Side-chain replacements in an antibody against a Trm112p-like protein

The target was the Trm112p-like protein from Nosema: MKPFLLGILKCKHCPFTSQLDLEVEEVKELDECFSLDVMKKEEIIRKIVKGFKINEFTEEDIKEYLERDNEKVSKLLFGTDVVKGRVTCMDCKVVYPIEDSILDTVDTK

The starting antibody Fv, with heavy (H:) and light (L:) chains each numbered sequentially, was: VH: QVQLVQSGAEVKKPGASVKVSCKASGYTFTDYLMQWVRQAPGQGLEWMGEISPKVGKTEYTENFKDRVTMTRDTSTSTVYMELSSLRSEDTAVYYCARDDSGDYTSGLFGVWGQGTLVTVSS VL: DIQMTQSPSSLSASVGDRVTITCGASENILMFLNWYQQKPGKAPKLLIYGASFLADGVPSRFSGSGSGTDFTLTISSLQPEDFATYYCQNFANASLTFGQGTKVEIK

A model of the two together, with the target as the first chain:
Amino acid sequence: MKPFLLGILKCKHCPFTSQLDLEVEEVKELDECFSLDVMKKEEIIRKIVKGFKINEFTEEDIKEYLERDNEKVSKLLFGTDVVKGRVTCMDCKVVYPIEDSILDTVDTK
Amino acid sequence: QVQLVQSGAEVKKPGASVKVSCKASGYTFTDYLMQWVRQAPGQGLEWMGEISPKVGKTEYTENFKDRVTMTRDTSTSTVYMELSSLRSEDTAVYYCARDDSGDYTSGLFGVWGQGTLVTVSS
Amino acid sequence: DIQMTQSPSSLSASVGDRVTITCGASENILMFLNWYQQKPGKAPKLLIYGASFLADGVPSRFSGSGSGTDFTLTISSLQPEDFATYYCQNFANASLTFGQGTKVEIK
């Protein structure tokens, strides 16, 4: 799963707001590095960084990305693949697993 | 049931202004951005701008920023779009649309009003 | 601004045909693309969000594919109710631009 998909995905169970949280278990770095000027919303950046549970990201890293660019944040968003983990809807608590880089959006309950 | 109901058709002369209303129901009005899109007869869709009903913040496209004003009334769950200095080229159907992107992004036009025809003729 | 270019501008097809509509973006938008259907005299309706995710209540004969700059909307078996104009729309940045539309006519 590409991390930026967290900004696109909707819960299949919820007819309204989809508040989705990411939890990462295994990652793969991509050979291609894209520097794209998209996803400049603080809320999505923080949810993605939180999902990776990485202490090396600072408030300055996020602020720098939002204002212009930051290499660490851009690499996380566009140069990283989530191989194993899950996406949880915080409204209905349904869990969508990530296995072999594929997010399963079919009803898993 | 989520619904957007717009005000009725209007006929205006060049140089006048028009104010279109969009009344929301069936959801929490302040949780979603409201978008405005117009469509001239026989033409495609043109995004005009957006308003946050929560705080009243607006974003307008360059083509409309000098002539458009978007407002909201949270007590009536209603958004307004006012277009001033009307020209014949402004003849179009004007749509409001709820932005279903949630907190992450903007630009997912998930629920649409029925449209309001504004005709500008001398 | 990101320019969205649809092809073809119009087409005619028979019931049961496979129909393919393309949308090109002037720069990389990853998967930040939506598809809408608009029937004559009606408001547009969201069909597909995020390039490939089917919106609620949309028949499974509709599908979307692509990423980056090249995107495709496919109707696997055209039905009479699919007579409409289809629009792609960029949402990768603050400038929410639509393609010019593709009109699908039933023979």
């Amino acid at each position: 799963m590409k991390p930026f998909l967290l900004g696109i995905l909707k819960c299949k169970h919820c007819p309204f707001t989809s508040q989705l949280d990411l939890e990462v278990e295994e990652v793969k770095e991509l050979d291609e590095c894209f520097s794209l000027d998209v996803m400049k919303k603080e809320e999505i950046i923080r949810k993605i960084v939180k999902g990776f549970k990485i202490n090396e990201f600072t408030e300055e890293d996020i602020k720098e990305y939002l204002e212009r660019d930051n290499e660490k944040v851009s690499k996380l968003l566009f140069g990283t693949d989530v191989v194993k983990g899950r996406v949880t809807c915080m409204d209905c608590k349904v869990v969508y697993p990530i296995e072999d880089s594929i997010l399963d959006t079919v009803d898993t309950k | 049931q989520v619904q957007l109901v717009q005000s009725g058709a209007e006929v205006k002369k060049p140089g006048a202004s028009v104010k279109v209303s969009c009344k929301a129901s069936g959801y929490t009005f302040t949780d979603y951005l409201m978008q405005w899109v117009r469509q001239a007869p026989g033409q495609g869709l043109e995004w005009m701008g957006e308003i946050s009903p929560k705080v009243g913040k607006t974003e307008y496209t360059e083509n409309f920023k000098d002539r458009v004003t978007m407002t909201r009334d949270t007590s009536t769950s209603t958004v307004y779009m006012e277009l001033s200095s009307l020209r014949s080229e402004d003849t179009a159907v004007y749509y409001c649309a709820r932005d279903d992107s949630g907190d992450y992004t903007s630009g997912l036009f998930g629920v649409w009003g029925q449209g309001t025809l504004v005709t500008v003729s001398s | 601004d990101i320019q969205m270019t649809q092809s073809p501008s119009s087409l005619s097809a028979s019931v049961g045909d496979r129909v393919t509509i393309t949308c090109g973006a002037s720069e990389n938008i990853l998967m930040f693309l939506n598809w809408y259907q608009q029937k004559p005299g009606k408001a547009p309706k969201l069909l597909i969000y995020g390039a490939s995710f089917l919106a609620d209540g949309v028949p499974s004969r509709f599908s979307g594919s692509g990423s980056g700059t090249d995107f495709t909307l496919t109707i696997s078996s055209l039905q009479p109710e699919d007579f409409a104009t289809y629009y792609c729309q960029n949402f990768a940045n603050a400038s929410l631009t639509f393609g010019q539309g593709t009109k699908v006519e039933i023979k």

None of these antibodies was made or assayed, and all structures and binding effects are predictions.

The first design carried H:S101W in CDR-H3. With this replacement, the binder was predicted to end up binding better. The serine had made no lasting contact, whereas the tryptophan packed against the target's I8 and F16. The pose shifted too: H:Y104 gained a hydrogen bond to the backbone of target G7, while H:T105 left G7 and gained contacts with K41 and I44. The large ring probably helped by covering hydrophobic surface beyond the reach of serine. This design became the parent sequence.

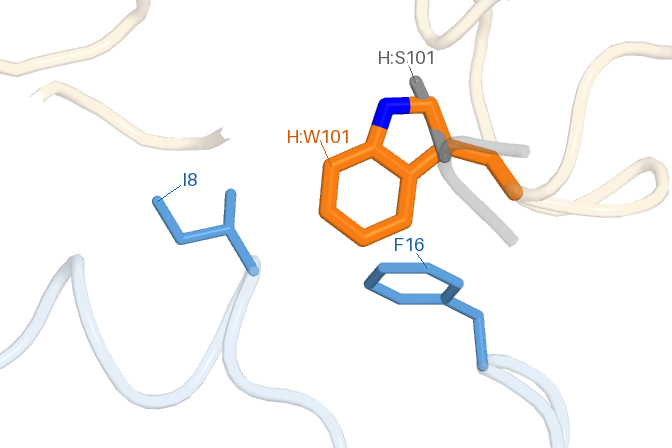
H:S101W beside target I8 and F16, with the old side chain gray, the new one orange and target residues blue. Only one of the repeated predictions is pictured each time, with dashes for its possible hydrogen bonds; the text counts only contacts that most of the models share.

L:G50W+L:A92Y, in CDR-L2 and CDR-L3, was predicted to weaken binding greatly. L:G50 had only grazed target I8, and L:A92 had grazed V38, M39 and K41. The variant could not be placed reliably on the target, so its contacts are unknown. Small residues near a target may have little room to grow, and either ring could have crowded the interface.

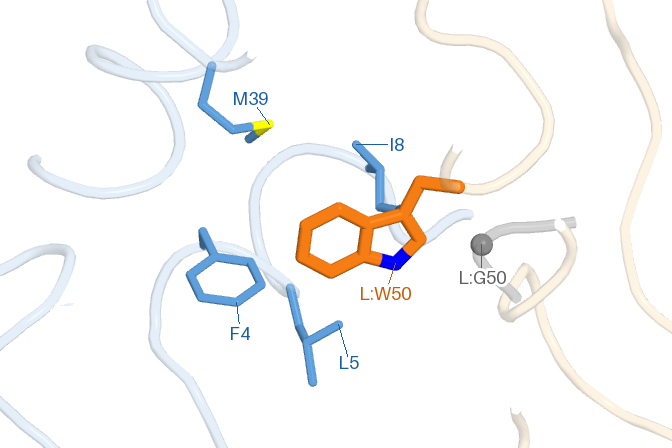
L:G50W with target F4, L5, I8 and M39.

With H:Y104I+L:F53I, in CDR-H3 and CDR-L2, predicted affinity for the target increased. H:Y104 had hydrogen-bonded to the backbone of target G7 and rested on G7, E43, I44 and K47. The isoleucine kept E43 and I44 and exchanged the rest for F16 and T17. L:I53 covered the same L5, L9 and T105 as the phenylalanine had.

In the shifted pose, H:W101 gained a hydrogen bond to the backbone of target I8, L:Y49 packed on I8, and L:F32 moved from I8 to V38. H:T105 and L:F91 lost hydrogen bonds to K41. Compact, branched side chains may have let the surfaces settle together better, though neither replacement can be credited alone. Both entered the parent sequence.

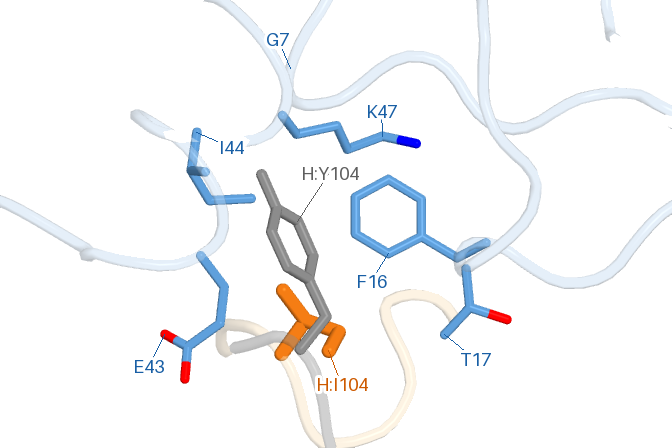
H:Y104I among target G7, F16, T17, E43, I44 and K47.

Put simply, L:L30G made the binder stick far less tightly in the prediction. This CDR-L1 leucine had lain against target F4, L36, V38 and F78, and without it no dependable pose emerged. Glycine offers no side chain to such a hydrophobic patch and also loosens the backbone, and either effect could explain the loss.

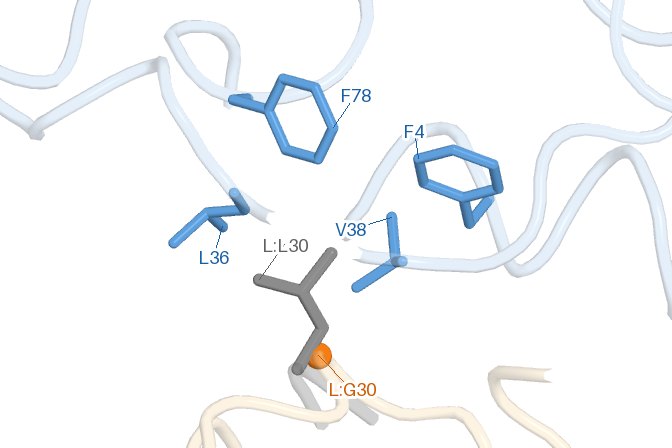
L:L30G laid onto the earlier pose, with target F4, L36, V38 and F78.

Applied to the parent sequence, L:G50N+L:I53N strongly disfavored computed binding. In CDR-L2, the glycine had brushed target L5 and I8, and the isoleucine had packed on L5, L9 and T105. The new complex was too uncertain to interpret. Asparagine's amide needs hydrogen-bond partners, which this largely nonpolar surface would probably struggle to supply.

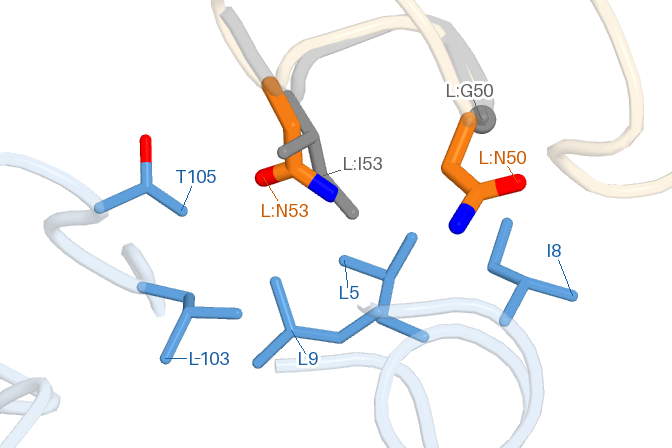
L:G50N+L:I53N laid onto the earlier pose, with target L5, I8, L9, L103 and T105.

As for L:F91N in CDR-L3, the binder was predicted to end up binding much worse. The phenylalanine had touched target I8 and M39 only lightly, yet the variant had no convincing pose. Such slight contact does not account for the result. The ring may have supported the neighboring loops, a role that contacts with the target would not reveal.

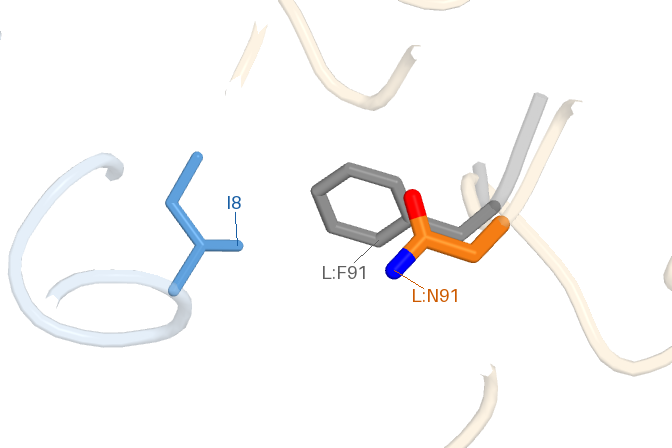
L:F91N beside target I8.

H:D103S in CDR-H3 sharply weakened predicted binding. The aspartate had no steady partner on the target, and the serine merely brushed K41, but the pose moved. H:I104 lost target F16 and E43, and L:Y49 lost its packing on I8. In exchange, H:Y32 reached T17, and L:N28 and L:L30 reached F34. The aspartate may have held the loop in a shape that positioned its neighbor H:I104.

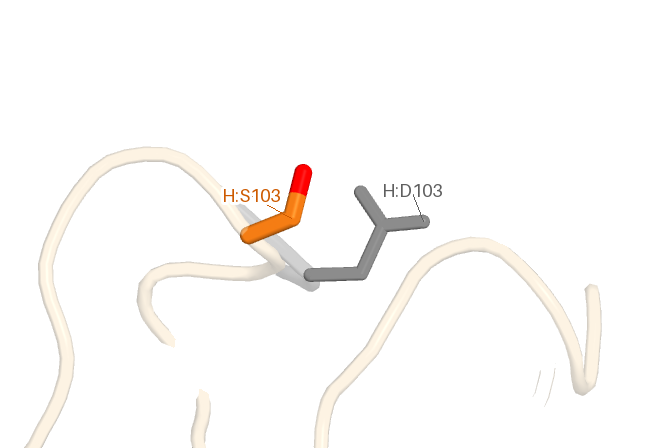
H:D103S, with no target residue near enough to be drawn.

With H:W101L+L:I53Y, expected affinity for the target decreased steeply, and no trustworthy pose remained. H:W101 had packed on target I8 and F16 and hydrogen-bonded to the I8 backbone. Leucine is hydrophobic but smaller, and its side chain cannot donate a hydrogen bond. Tyrosine brought bulk and a hydroxyl to where L:I53 had met L5, L9 and T105. Either replacement could have been responsible.

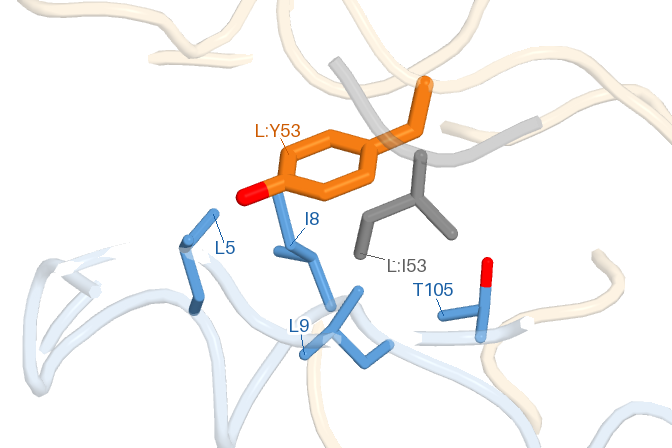
L:I53Y with target L5, I8, L9 and T105.

In short, H:W101F+L:N93W left the modelled binder holding the target far less tightly, with its placement unresolved. Phenylalanine kept an aromatic ring for target I8 and F16 but lacked the indole NH, the likely donor to the I8 backbone. L:N93 in CDR-L3 had made no stable contact, and tryptophan there may have added bulk that did not fit.

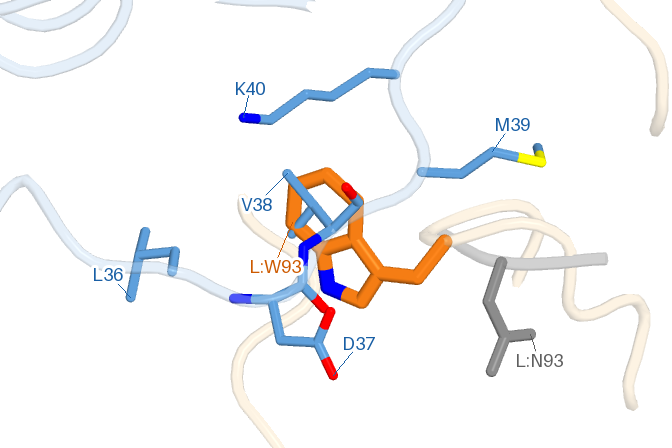
L:N93W laid onto the earlier pose, with target L36, D37, V38, M39 and K40.

Applied to the parent sequence, H:E59D+L:L54D favored predicted binding. Neither glutamate nor aspartate at H:59 in CDR-H2 made lasting contact, and both leucine and aspartate at L:54 in CDR-L2 just brushed target T105. The contacts therefore do not explain the gain. Extra negative charge might have suited the target's K10 and K12, but no salt bridge from either new residue was seen. The pair was carried into the parent sequence.

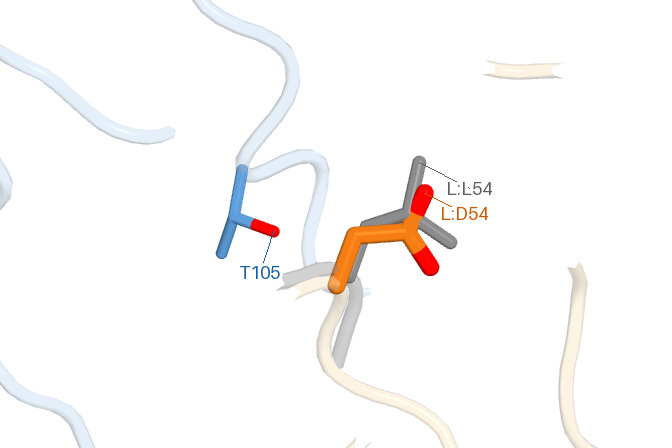
L:L54D beside target T105.

As for L:L30F+L:F32S in CDR-L1, the binder was expected to end up binding far worse. In the current parent, L:L30 rested on target F78 and L:F32 on F4. The variant yielded no credible pose. Serine probably left F4 poorly covered, and a rigid ring at L:30 may not have fitted where the leucine had. Moving an aromatic residue along a loop need not preserve its function.

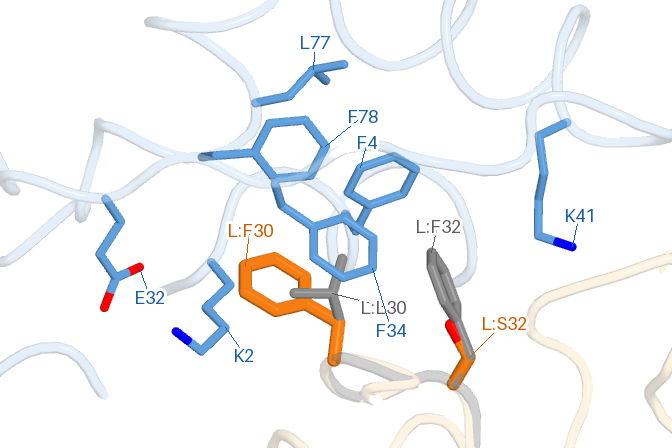
L:L30F+L:F32S laid onto the earlier pose, with target K2, F4, E32, F34, K41, L77 and F78.

L:N28D+L:G50L greatly weakened computed binding and left the pose in doubt. L:N28 in CDR-L1 had skimmed target F34, and L:G50 had skimmed L5 and I8. Leucine would seem a good chemical match for the latter pair, but like tryptophan and asparagine it appeared in a much poorer design. This suggested that only glycine fitted at L:50, although each of those designs carried a second replacement.

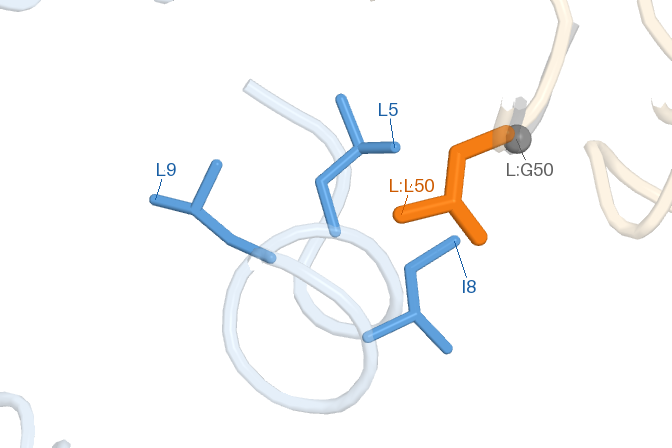
L:G50L laid onto the earlier pose, with target L5, I8 and L9.

With L:M31W in CDR-L1, predicted affinity for the target fell a long way. Methionine had lain across target K2, F4, L5 and I8, whereas tryptophan kept only K2 and F4. A new salt bridge between L:D56 and target K10 did not make up the difference. The flexible methionine could probably follow the helix surface to L5 and I8 in a way that a rigid ring could not.

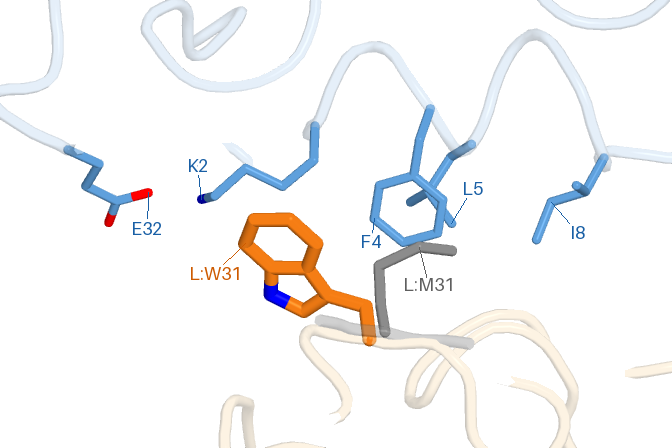
L:M31W with target K2, F4, L5, I8 and E32.

Put simply, H:D100E+L:A92L made the binder stick much less tightly in the prediction. H:D100 in CDR-H3 had been in marginal contact with target K10 and F16, and L:A92 in CDR-L3 had no steady partner. No reliable pose was found, and the old contacts say little about why. Glutamate kept the charge, but its extra length may have disturbed the loop next to H:W101, or the leucine may have lacked room.

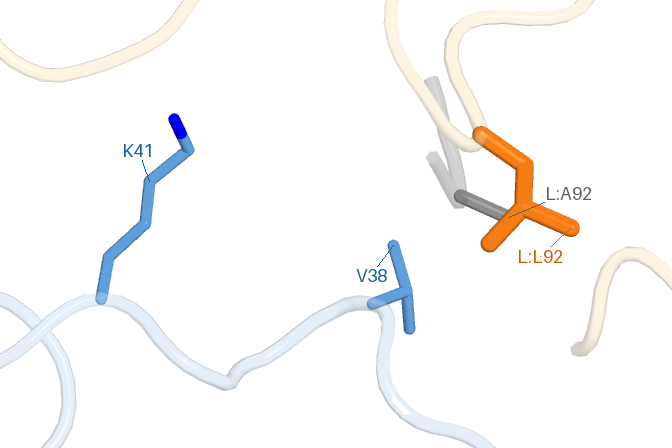
L:A92L near target V38 and K41.

Applied to the parent sequence, H:L33H+H:W101S heavily disfavored modelled binding and gave no dependable pose. H:L33 in CDR-H1 had not engaged the target steadily. Returning H:101 to serine removed the ring that had packed on target I8 and F16 and hydrogen-bonded to the I8 backbone. The histidine may have contributed, but the result agreed with the earlier gain from tryptophan alone.

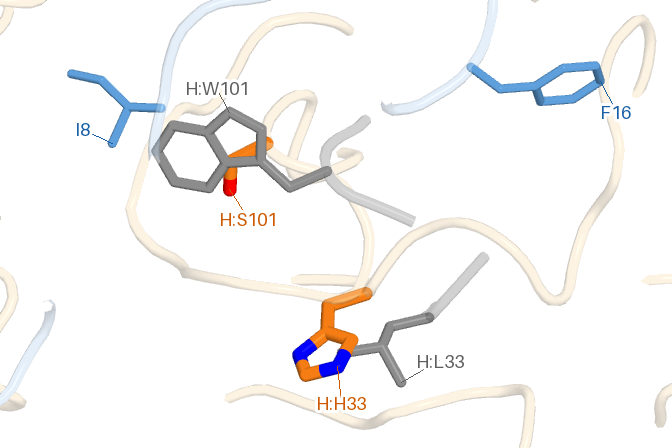
H:L33H+H:W101S with target I8 and F16.

As for L:Y49E+L:A94F, the binder was predicted to end up binding much worse, with no well-defined pose. L:Y49, a framework residue, had packed on target I8 and hydrogen-bonded to the backbone of K10. Glutamate might seem attractive near a lysine, but it probably gave up this fit and put a charge beside hydrophobic I8. L:A94 in CDR-L3 had made no lasting contact, and the ring's effect there could not be separated out.

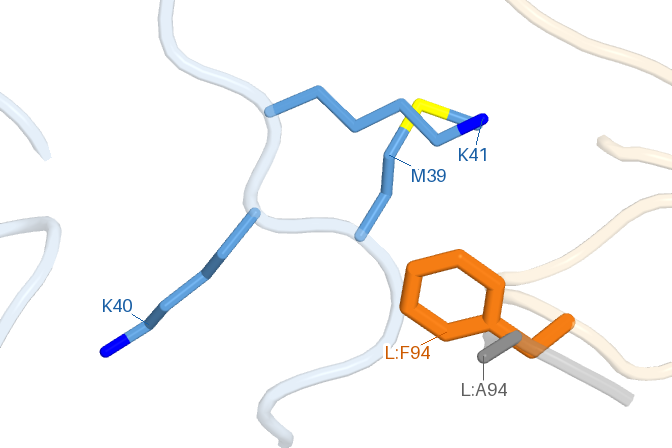
L:A94F near target M39, K40 and K41.

L:N28F+L:F32Y in CDR-L1 was computed to weaken binding severely. L:N28 had lightly touched target F34, and L:F32 had packed on F4. The variant's placement was unreliable. Tyrosine adds only a hydroxyl, but burying one in nonpolar surroundings can be costly. Alternatively, the new ring at L:28 may have disrupted the loop.

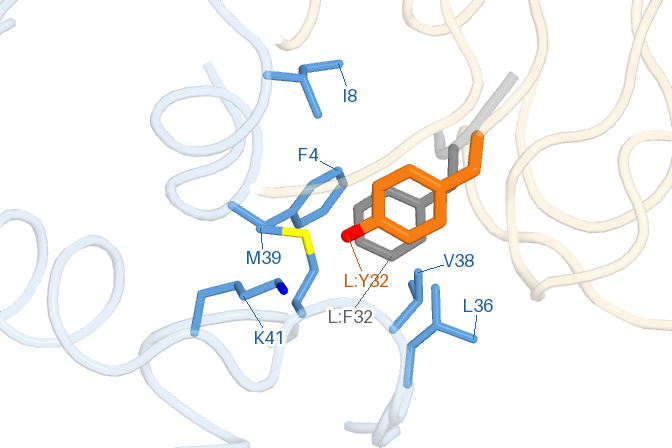
L:F32Y with target F4, I8, L36, V38, M39 and K41.

With H:Y32D+H:S106M, expected affinity for the target decreased greatly, and the antibody took up a different pose. H:Y32 in CDR-H1 had grazed target P15, and the aspartate grazed K12 instead. Neither serine nor methionine at H:106 in CDR-H3 made steady contact. These peripheral contacts explain little, and the replacements may instead have reshaped the heavy-chain loops.

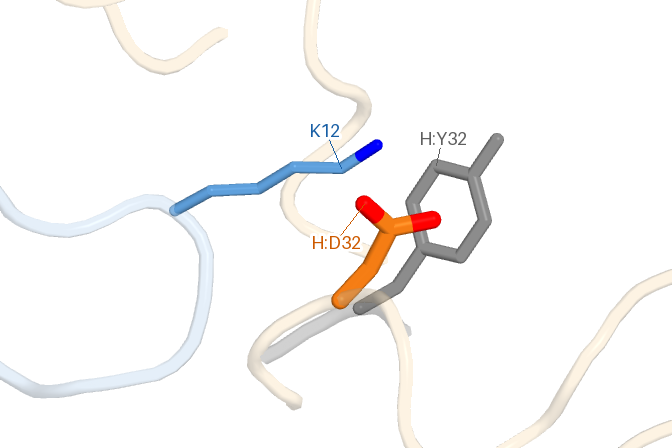
H:Y32D near target K12, with the old binder laid onto the new pose.

The best design overall was H:E59D+H:S101W+H:Y104I+L:F53I+L:L54D. It was predicted to bind far better than the starting antibody, and its interface was modelled with confidence.

Its sequence was: VH: QVQLVQSGAEVKKPGASVKVSCKASGYTFTDYLMQWVRQAPGQGLEWMGEISPKVGKTDYTENFKDRVTMTRDTSTSTVYMELSSLRSEDTAVYYCARDDWGDITSGLFGVWGQGTLVTVSS VL: DIQMTQSPSSLSASVGDRVTITCGASENILMFLNWYQQKPGKAPKLLIYGASIDADGVPSRFSGSGSGTDFTLTISSLQPEDFATYYCQNFANASLTFGQGTKVEIK

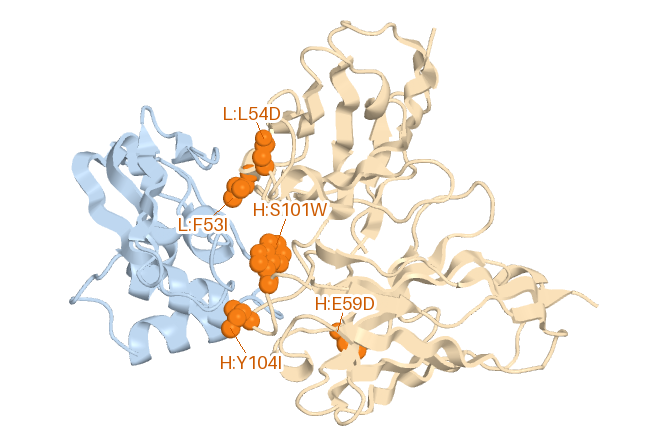
The whole final complex, with the target pale blue, the binder pale orange and side chains that differ from the start as orange spheres.

The predictions favored close hydrophobic coverage of the target helix bearing F4, L5 and I8, together with nearby F16. Tryptophan suited H:101, where it joined packing on I8 and F16 to a backbone hydrogen bond, and L:Y49 similarly packed on I8 while bonding to the K10 backbone. Flexible methionine suited L:31, leucine at L:30 met F78, and phenylalanines at L:32 and L:91 met F4 and I8. Branched isoleucines, introduced together, served at H:104 against F16, T17, E43 and I44 and at L:53 against L5, L9 and T105. At the edges, H:T105 rested on I44 and L:D56 on K12, and the aspartate pair at H:59 and L:54 was favored for reasons that remained unclear.

The predictions argued against stripping the side chain from L:30, putting tryptophan at L:31, or giving up L:F91 or H:D103 merely because they made little direct contact. Less certainly, since the evidence came from paired replacements, they also disfavored enlarging L:G50, adding bulk at L:92 to L:94, and placing polar groups against the target's hydrophobic patches.